# Mutating a nanobody against an FHA domain-containing protein

The starting nanobody sits against strands and loops of its target, an FHA domain-containing protein from Pseudomonadota, touching it with all three CDR loops and part of the framework.

Target sequence: MIKLKHIINGAVVSEIAMTEGDFSIGRNHGNSLQLSGGDVSGKHAVLEVVPNSFLPEQLEITIRDLESTNGTYVNNLLVKEKQIEHGDVIRICSYVYRVFDDQSNVGTQTAYFPQ

Starting nanobody: QVQLQESGGGLVQAGGSLRLSCAASGNISRYFSVGWYRQAPGKERELVASIFRDGNLIYADSVKGRFTISRDNAKNTVYLQMNSLKPEDTAVYYCAAEVDEGSDYDYDYYGFKNYWGQGTQVTVSS

Backbone model:
């Protein structure tokens, strides 16, 4: 199972489970994840969630920026498109999400979960 | 170095109101976020509310409609107005900030440093 964990001050404040399909992100009503804030574009980014070609029971995620005004960041780098892995950090304006995949290599504990 | 000082805690009857203040030593308008967290005895610290540099606000579901976070940049102060208080709101309330220190750390680091206040006790009696 792949989750997006919303992080503020190093704490997980909410979670979103990923399922196969397109998961849109933006300010507009009708996005899969509607974010508030004037700096978020109406159609900001999309997560494309598809089965892995070698292990179809596992999911792969690619994030694409939809020509947003303020950009989409993965691990503090501006991206247009990037395949997302466990432990990656997605930032859209004030929103920070860590990707968690419980079927991945959990030994690397790159997200800070304990305080 | 950022320092945060909470004030405004105390004892209040259920249904009452309190206003917490968090005074910051630096320019609060440059912080990525400033917010309030609480920890009740025997429980984990949890988010109450946060205000972001861009003006966005985030509240825990348990306080939506009862609590309001606000910021006064001229006073370098963040407030938490707590209305309709319940005994379940009894906790130590901490102010916390996320500050972008301009680090060129690896992307495994968030690039934010977290600062915490000492905490202020809020006790809601029935």
């Amino acid at each position: 199972m792949i989750k997006l964990k919303h992080i503020i001050n190093g704490a997980v404040v909410s979670e979103i489970a990923m399922t196969e399909g397109d998961f849109s992100i933006g300010r507009n009503h009708g996005n899969s994840l509607q974010l508030s804030g004037g700096d978020v574009s109406g159609k900001h980014a999309v997560l494309e969630v598809v089965p892995n070609s070698f292990l179809p029971e596992q999911l792969e995620i690619t994030i694409r920026d939809l020509e947003s005004t303020n950009g989409t960041y993965v691990n503090n780098l501006l991206v247009k498109e990037k395949q997302i892995e466990h432990g990656d950090v997605i930032r859209i304006c004030s929103y920070v999400y860590r990707v968690f995949d419980d079927q991945s290599n959990v030994g690397t504990q790159t997200a800070y979960f304990p305080q | 170095q950022v320092q945060l000082q909470e004030s405004g805690g105390g004892l209040v009857q259920a249904g009452g109101s309190l206003r917490l203040s968090c005074a910051a030593s630096g320019n609060i308008s440059r912080y990525f976020s400033v917010g309030w967290y609480r920890q009740a005895p025997g429980k984990e610290r949890e988010l109450v509310a946060s205000i972001f540099r861009d003006g966005n606000l985030i509240y825990a579901d348990s306080v939506k409609g009862r609590f309001t976070i606000s910021r006064d940049n001229a006073k370098n102060t963040v407030y938490l107005q707590m209305n309709s208080l319940k005994p379940e709101d009894t906790a130590v309330y901490y102010c916390a900030a996320e500050v972008d220190e301009g680090s060129d750390y690896d992307y495994d680091y968030y690039g934010f440093k977290n600062y915490w206040g000492q905490g202020t006790q809020v006790t809601v009696s029935s």

Numbering is sequential along each chain, and residues belong to the nanobody unless labelled as the target's. F52 and I58 rest on target I8, F32 lies across target R91, S94 and V96, and Y37, A97, E98 and N114 gather around target N9.

The structures and binding effects are computed rather than measured, so treat them as plausible estimates. Each variant is built from and compared with the baseline, the best design so far.

## D54G and N56G

In CDR2, D54 sits near target D39, and N56 hydrogen-bonds to target S36, S94 and Y95. What happens without both side chains?

The variant comes out ahead in the prediction and becomes the baseline. G54 makes a backbone-to-backbone hydrogen bond with target G38, while G56 only grazes the surface. The L57 and F32 backbones gain bonds to target S36 and S94, respectively. Shedding bulk and a repulsion between negative charges probably lets the loop settle closer.

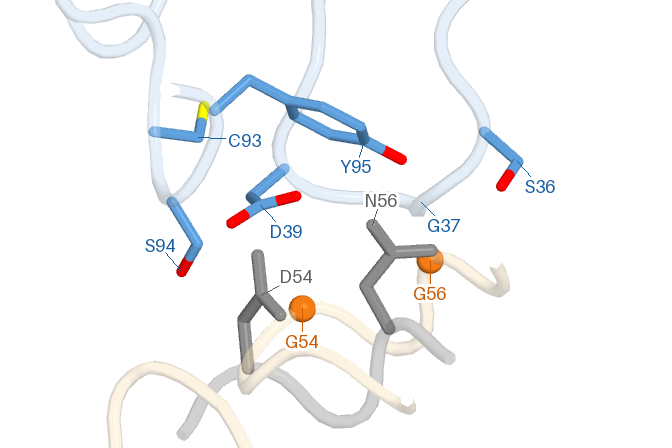
D54G and N56G, with old side chains gray and new residues orange, near target S36, D39, S94 and Y95 in blue. These views use one predicted model apiece and draw its polar contacts as dashes; a bond that most other predictions lack is treated as absent in the text.

## E98N and N114V

In CDR3, E98 and N114 both hydrogen-bond to target N9, and E98 also touches target I8. Can asparagine and valine stand in?

The prediction puts this variant far behind, with no reliable placement. Asparagine is shorter than glutamate and valine's side chain cannot hydrogen-bond, so either may loosen the hold on target N9.

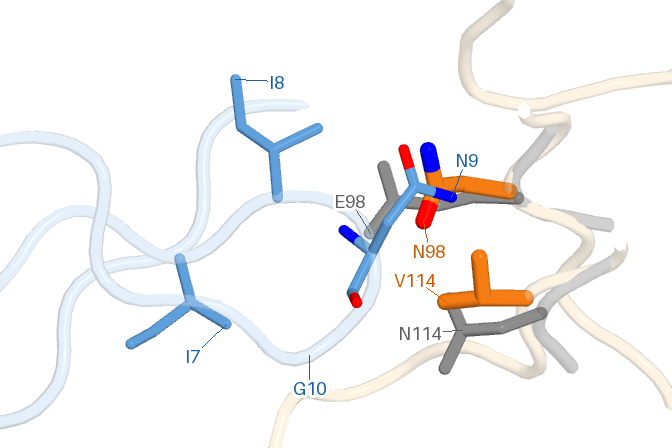
E98N and N114V beside target I8, N9 and G10.

## Y31F and Y110D

Y31 in CDR1 has no steady contact, while Y110 in CDR3 lies on target V89 and V96. How do phenylalanine and aspartate fare?

They come out far behind, and the predicted pose is uncertain. A charge beside two valines may be costly, though Y31F could contribute.

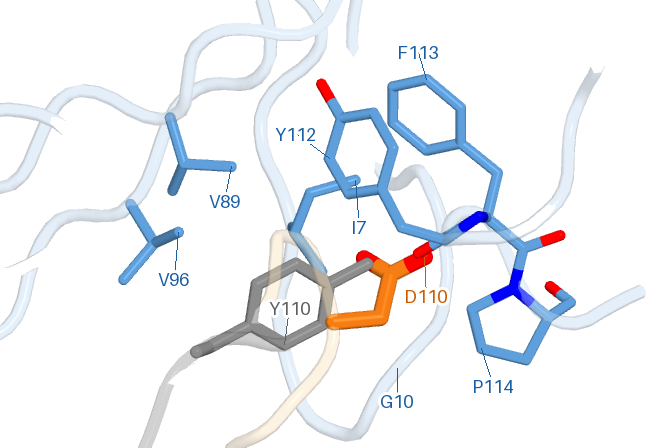
Y110D with target V89 and V96.

## Y109E and Y110R

Y109 leans on target Y112, and Y110 on target V89 and V96. What if both become charged?

This pair falls behind in the prediction. E109 forms a salt bridge with target R98, but R110 finds no lasting partner. The bridge apparently does not repay the lost aromatic packing.

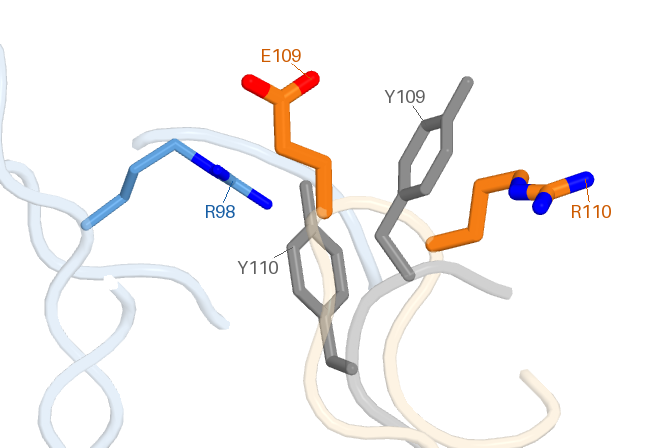
Y109E and Y110R with target R98.

## F32I and G56N

F32 in CDR1 touches target S94 and bonds to it through the backbone; G56 brushes target S36, G37 and Y95. What do isoleucine and a restored asparagine do?

The variant lands far behind, without a dependable predicted pose. Branched isoleucine may fit poorly, or asparagine may undo CDR2's new fit.

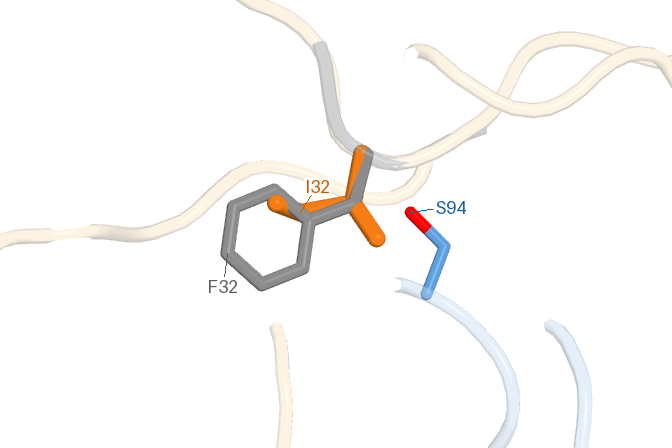
F32I beside target S94.

## F32Y and Y110G

F32 meets target S94, and Y110 covers target V89 and V96. What follows from adding a hydroxyl to one and removing the other's side chain?

The prediction comes out about level, and the baseline stays. Y32 keeps the same contacts, while G110 skims the surface. The ring at 110 therefore seems dispensable, unless Y32 offsets its loss.

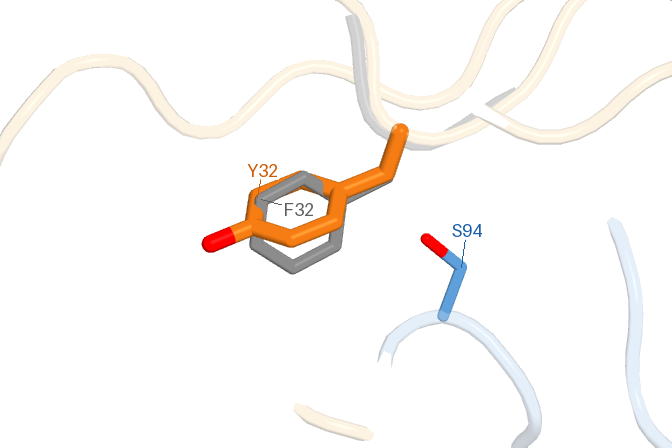
F32Y beside target S94.

## G56Q and Y109N

G56 lightly touches target S36, G37 and Y95, and Y109 rests on target Y112. Do amide side chains suit these positions?

The variant trails far behind in the prediction and has no trustworthy pose. Glutamine may crowd CDR2, and asparagine offers less packing surface than tyrosine.

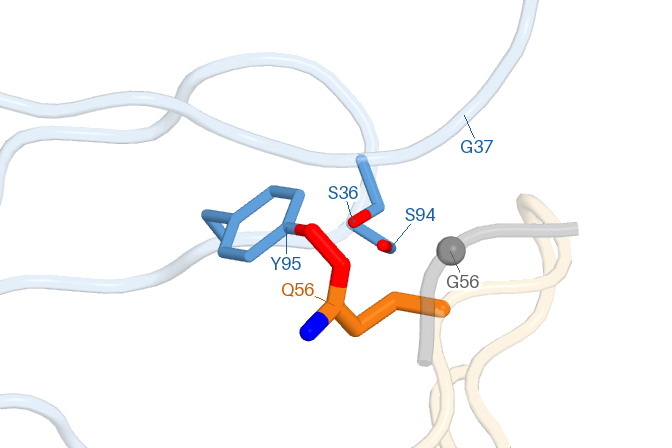
G56Q among target S36, G37, S94 and Y95.

## G54H and L57G

The G54 and L57 backbones bond to target G38 and S36, respectively. Does it matter which side chains they carry?

Apparently so: the variant comes out far behind, with no clear predicted placement. Histidine may obstruct the close approach, or another glycine may leave the loop too flexible.

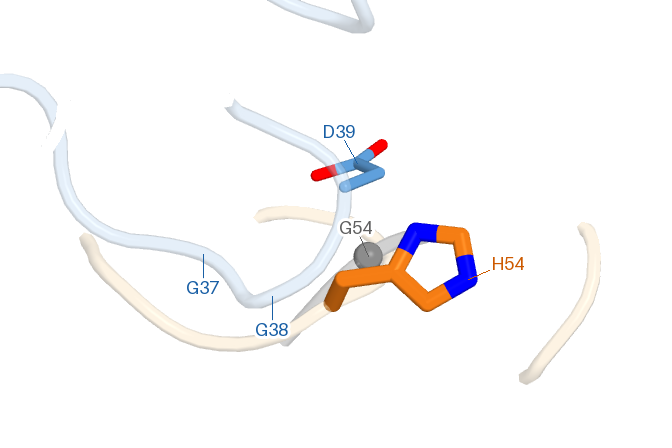
G54H near target G37, G38 and D39.

## S33T and I58V

S33 in CDR1 grazes target I8 and N9, while I58 in CDR2 contacts target H6 and Y95. What if the first gains a carbon and the second loses one?

The variant moves ahead in the prediction and becomes the baseline. T33 and V58 both press against target I8. Enclosing that hydrophobic side chain more snugly is a likely reason, though neither mutation is tested alone.

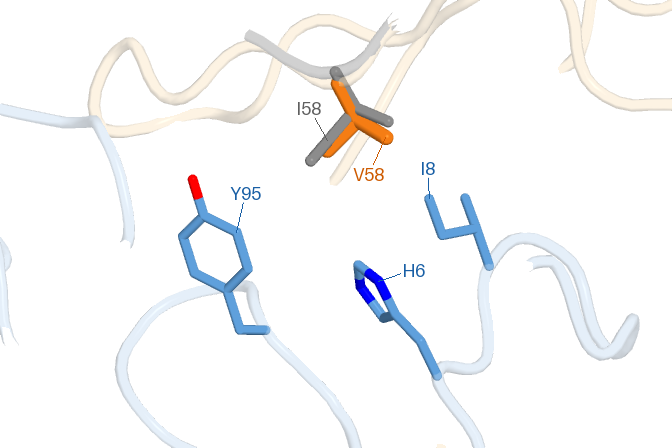
I58V with target H6, I8 and Y95.

## R53G and Y109F

R53 in CDR2 just reaches target S94, and Y109 now brushes target V89, V96 and F113. Can such lightly engaged residues be trimmed?

The prediction leaves this pair far behind, its placement unresolved. The slight original contacts do not explain the loss.

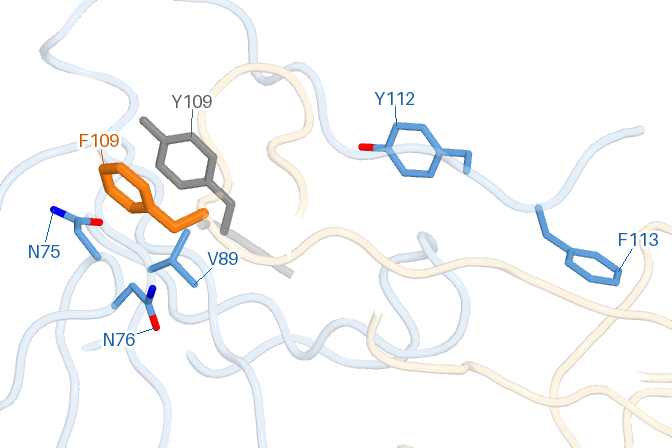
Y109F with target N75, N76, V89 and F113.

## F32Y and S50P

F32 now spans target R91, C93, S94 and V96, while S50 in CDR2 grazes target I8. How do tyrosine and proline compare?

They come out far behind in the prediction. The pose shifts, Y32 retains only target S94, and Y37 and V58 lose their hydrogen bond and packing, respectively, with target I8. Since F32Y is tolerated alongside Y110G, backbone distortion by proline is the likelier cause.

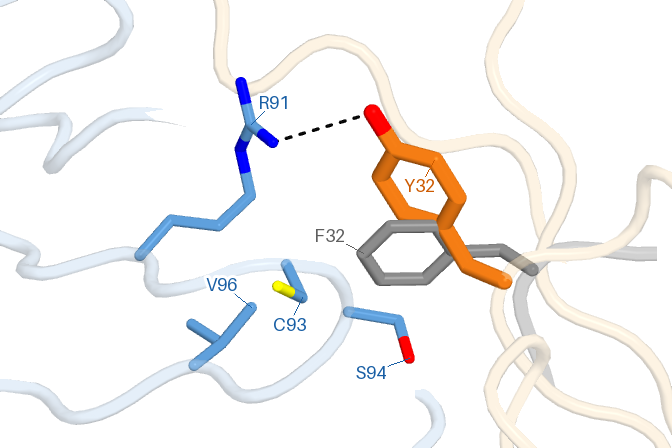
F32Y with target R91, C93, S94 and V96.

## F32K and F52L

F32 covers the patch around target S94, and F52 touches target I8, S94 and Y95. Can lysine and leucine replace these rings?

The variant comes out behind in the prediction. K32 touches only target S94 and loses its backbone bond, while L52 no longer reaches target I8. Broad rings probably span these surfaces better.

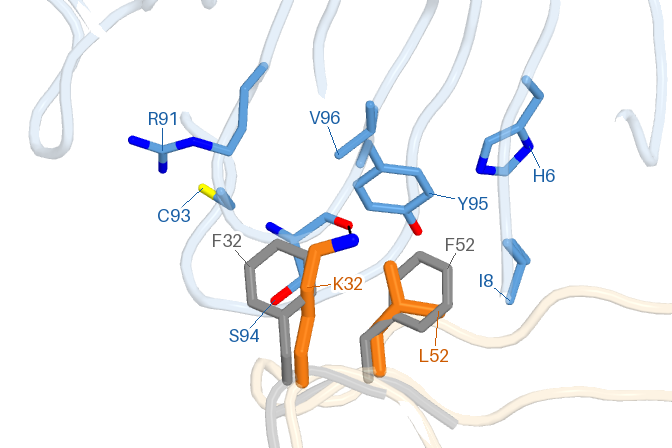
F32K and F52L with target I8, R91, S94, Y95 and V96.

## F52L and G54D

F52 bridges target I8, S94 and Y95, and G54 bonds to target G38. What about leucine with the original aspartate?

This combination drops far behind and lacks a convincing predicted pose. Renewed repulsion from target D39 may compound the loss of the ring.

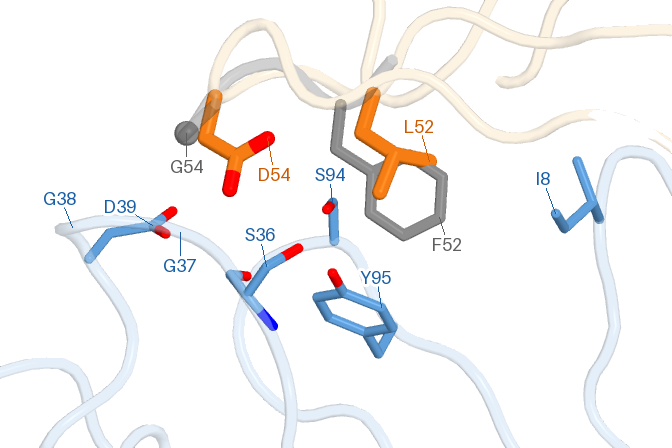
F52L and G54D with target I8, G38, D39 and Y95.

## Y31F and G54D

Y31 has no regular partner, while G54 holds the backbone of target G38. How does aspartate fare when paired with Y31F?

The prediction places it far behind. In a shifted pose, D54 bonds to target N75 near the like-charged target D88, F32 loses several contacts, and F31 stays unengaged. Aspartate seems to disrupt CDR2's fit, although Y31F may share the blame.

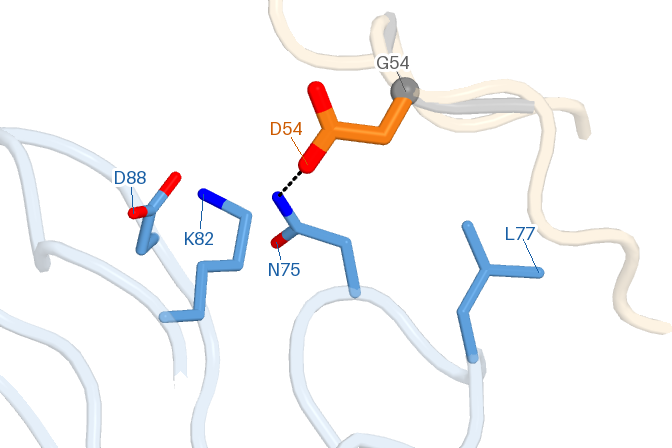
G54D with target N75, L77, K82 and D88.

## F32T and S50I

F32 lies across target R91, C93, S94 and V96, and S50 scarcely reaches target I8. What if the first shrinks and the second grows?

The variant finishes far behind in the prediction. I50 contacts target I8, but V58 loses it, and T32 touches only target S94. Isoleucine may merely displace a neighbour while threonine leaves surface uncovered.

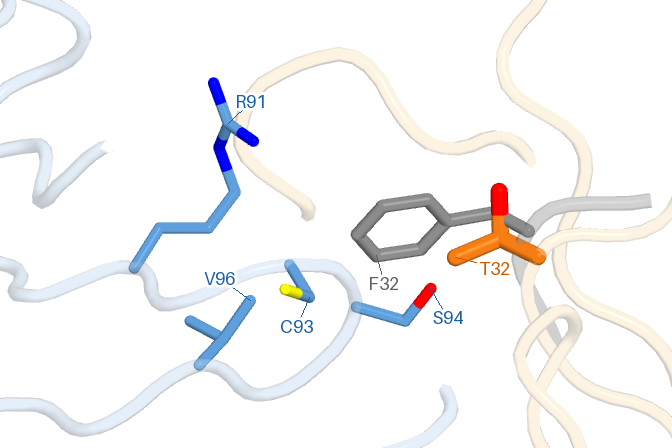
F32T with target R91, C93, S94 and V96.

## D106Y and F112M

Neither D106 nor F112, both in CDR3, steadily contacts the target. Do tyrosine and methionine change anything?

The variant comes out ahead in the prediction and becomes the baseline. Neither new residue makes steady contact, so direct interactions do not explain the gain. Y109 now rests on target N75, N76 and V89, which may reflect an altered loop shape.

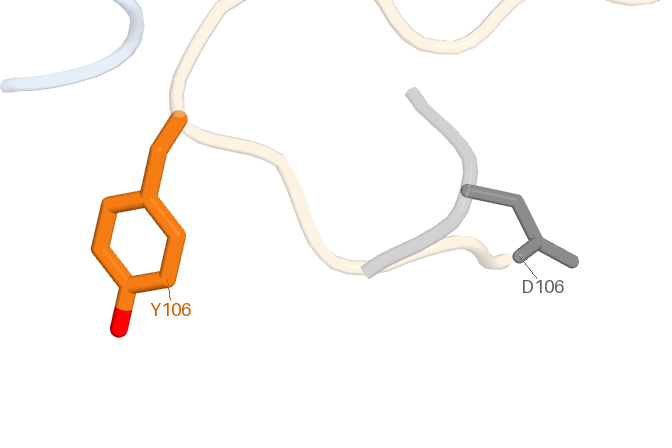
D106Y, with no target residue close enough to draw.

## F52S and Y109Q

F52 sits on target I8, S94 and Y95, and Y109 on target N75, N76 and V89. Can smaller polar residues serve?

They fall far behind, with no settled pose in the prediction. Losing both rings probably removes too much packing surface.

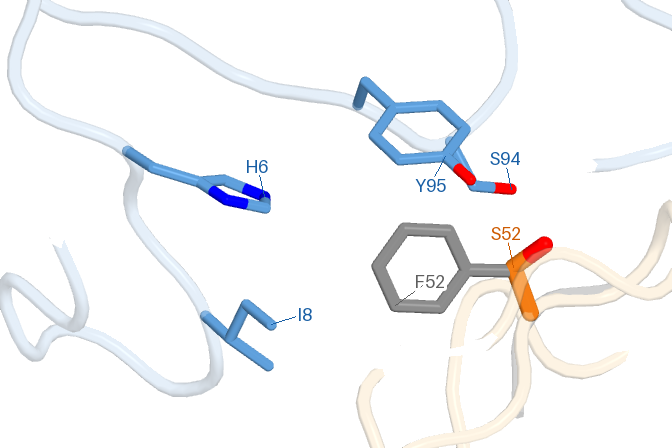
F52S with target H6, I8, S94 and Y95.

## What this target wants

The best design carries S33T, D54G, N56G, I58V, D106Y and F112M. It comes out far ahead of the start, with a confidently predicted interface.

Final nanobody: QVQLQESGGGLVQAGGSLRLSCAASGNISRYFTVGWYRQAPGKERELVASIFRGGGLVYADSVKGRFTISRDNAKNTVYLQMNSLKPEDTAVYYCAAEVDEGSDYYYDYYGMKNYWGQGTQVTVSS

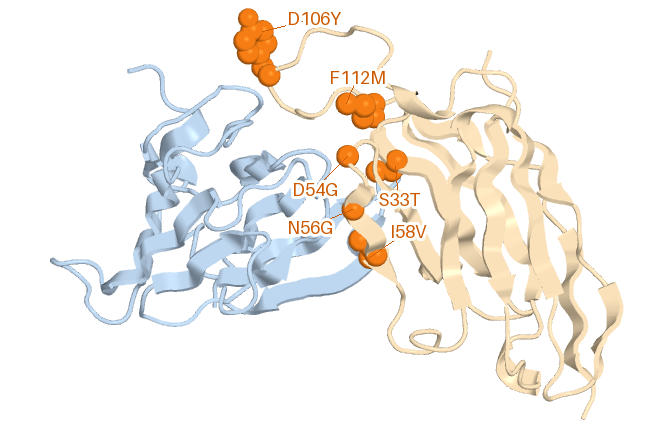
The final complex, with the target pale blue, the nanobody pale orange and the mutated side chains as orange spheres.

The predictions favor enclosing target I8 with aromatic F52 and compact T33 and V58, and laying a ring at 32 across target S94. They favor keeping the hydrogen bonds from Y37, E98, N114 and the A97 backbone around target N9. Glycines at 54 and 56 appear to let CDR2's backbone meet target S36 and G38. In CDR3, the preferred design keeps Y109 and pairs Y106 with M112.

The predictions argue against negative charge or bulk at 54, larger residues at 50 and 56, nonaromatic residues at 32 and 52, and charge at 110. Because every mutation comes with a partner, each of these single-position preferences remains an inference.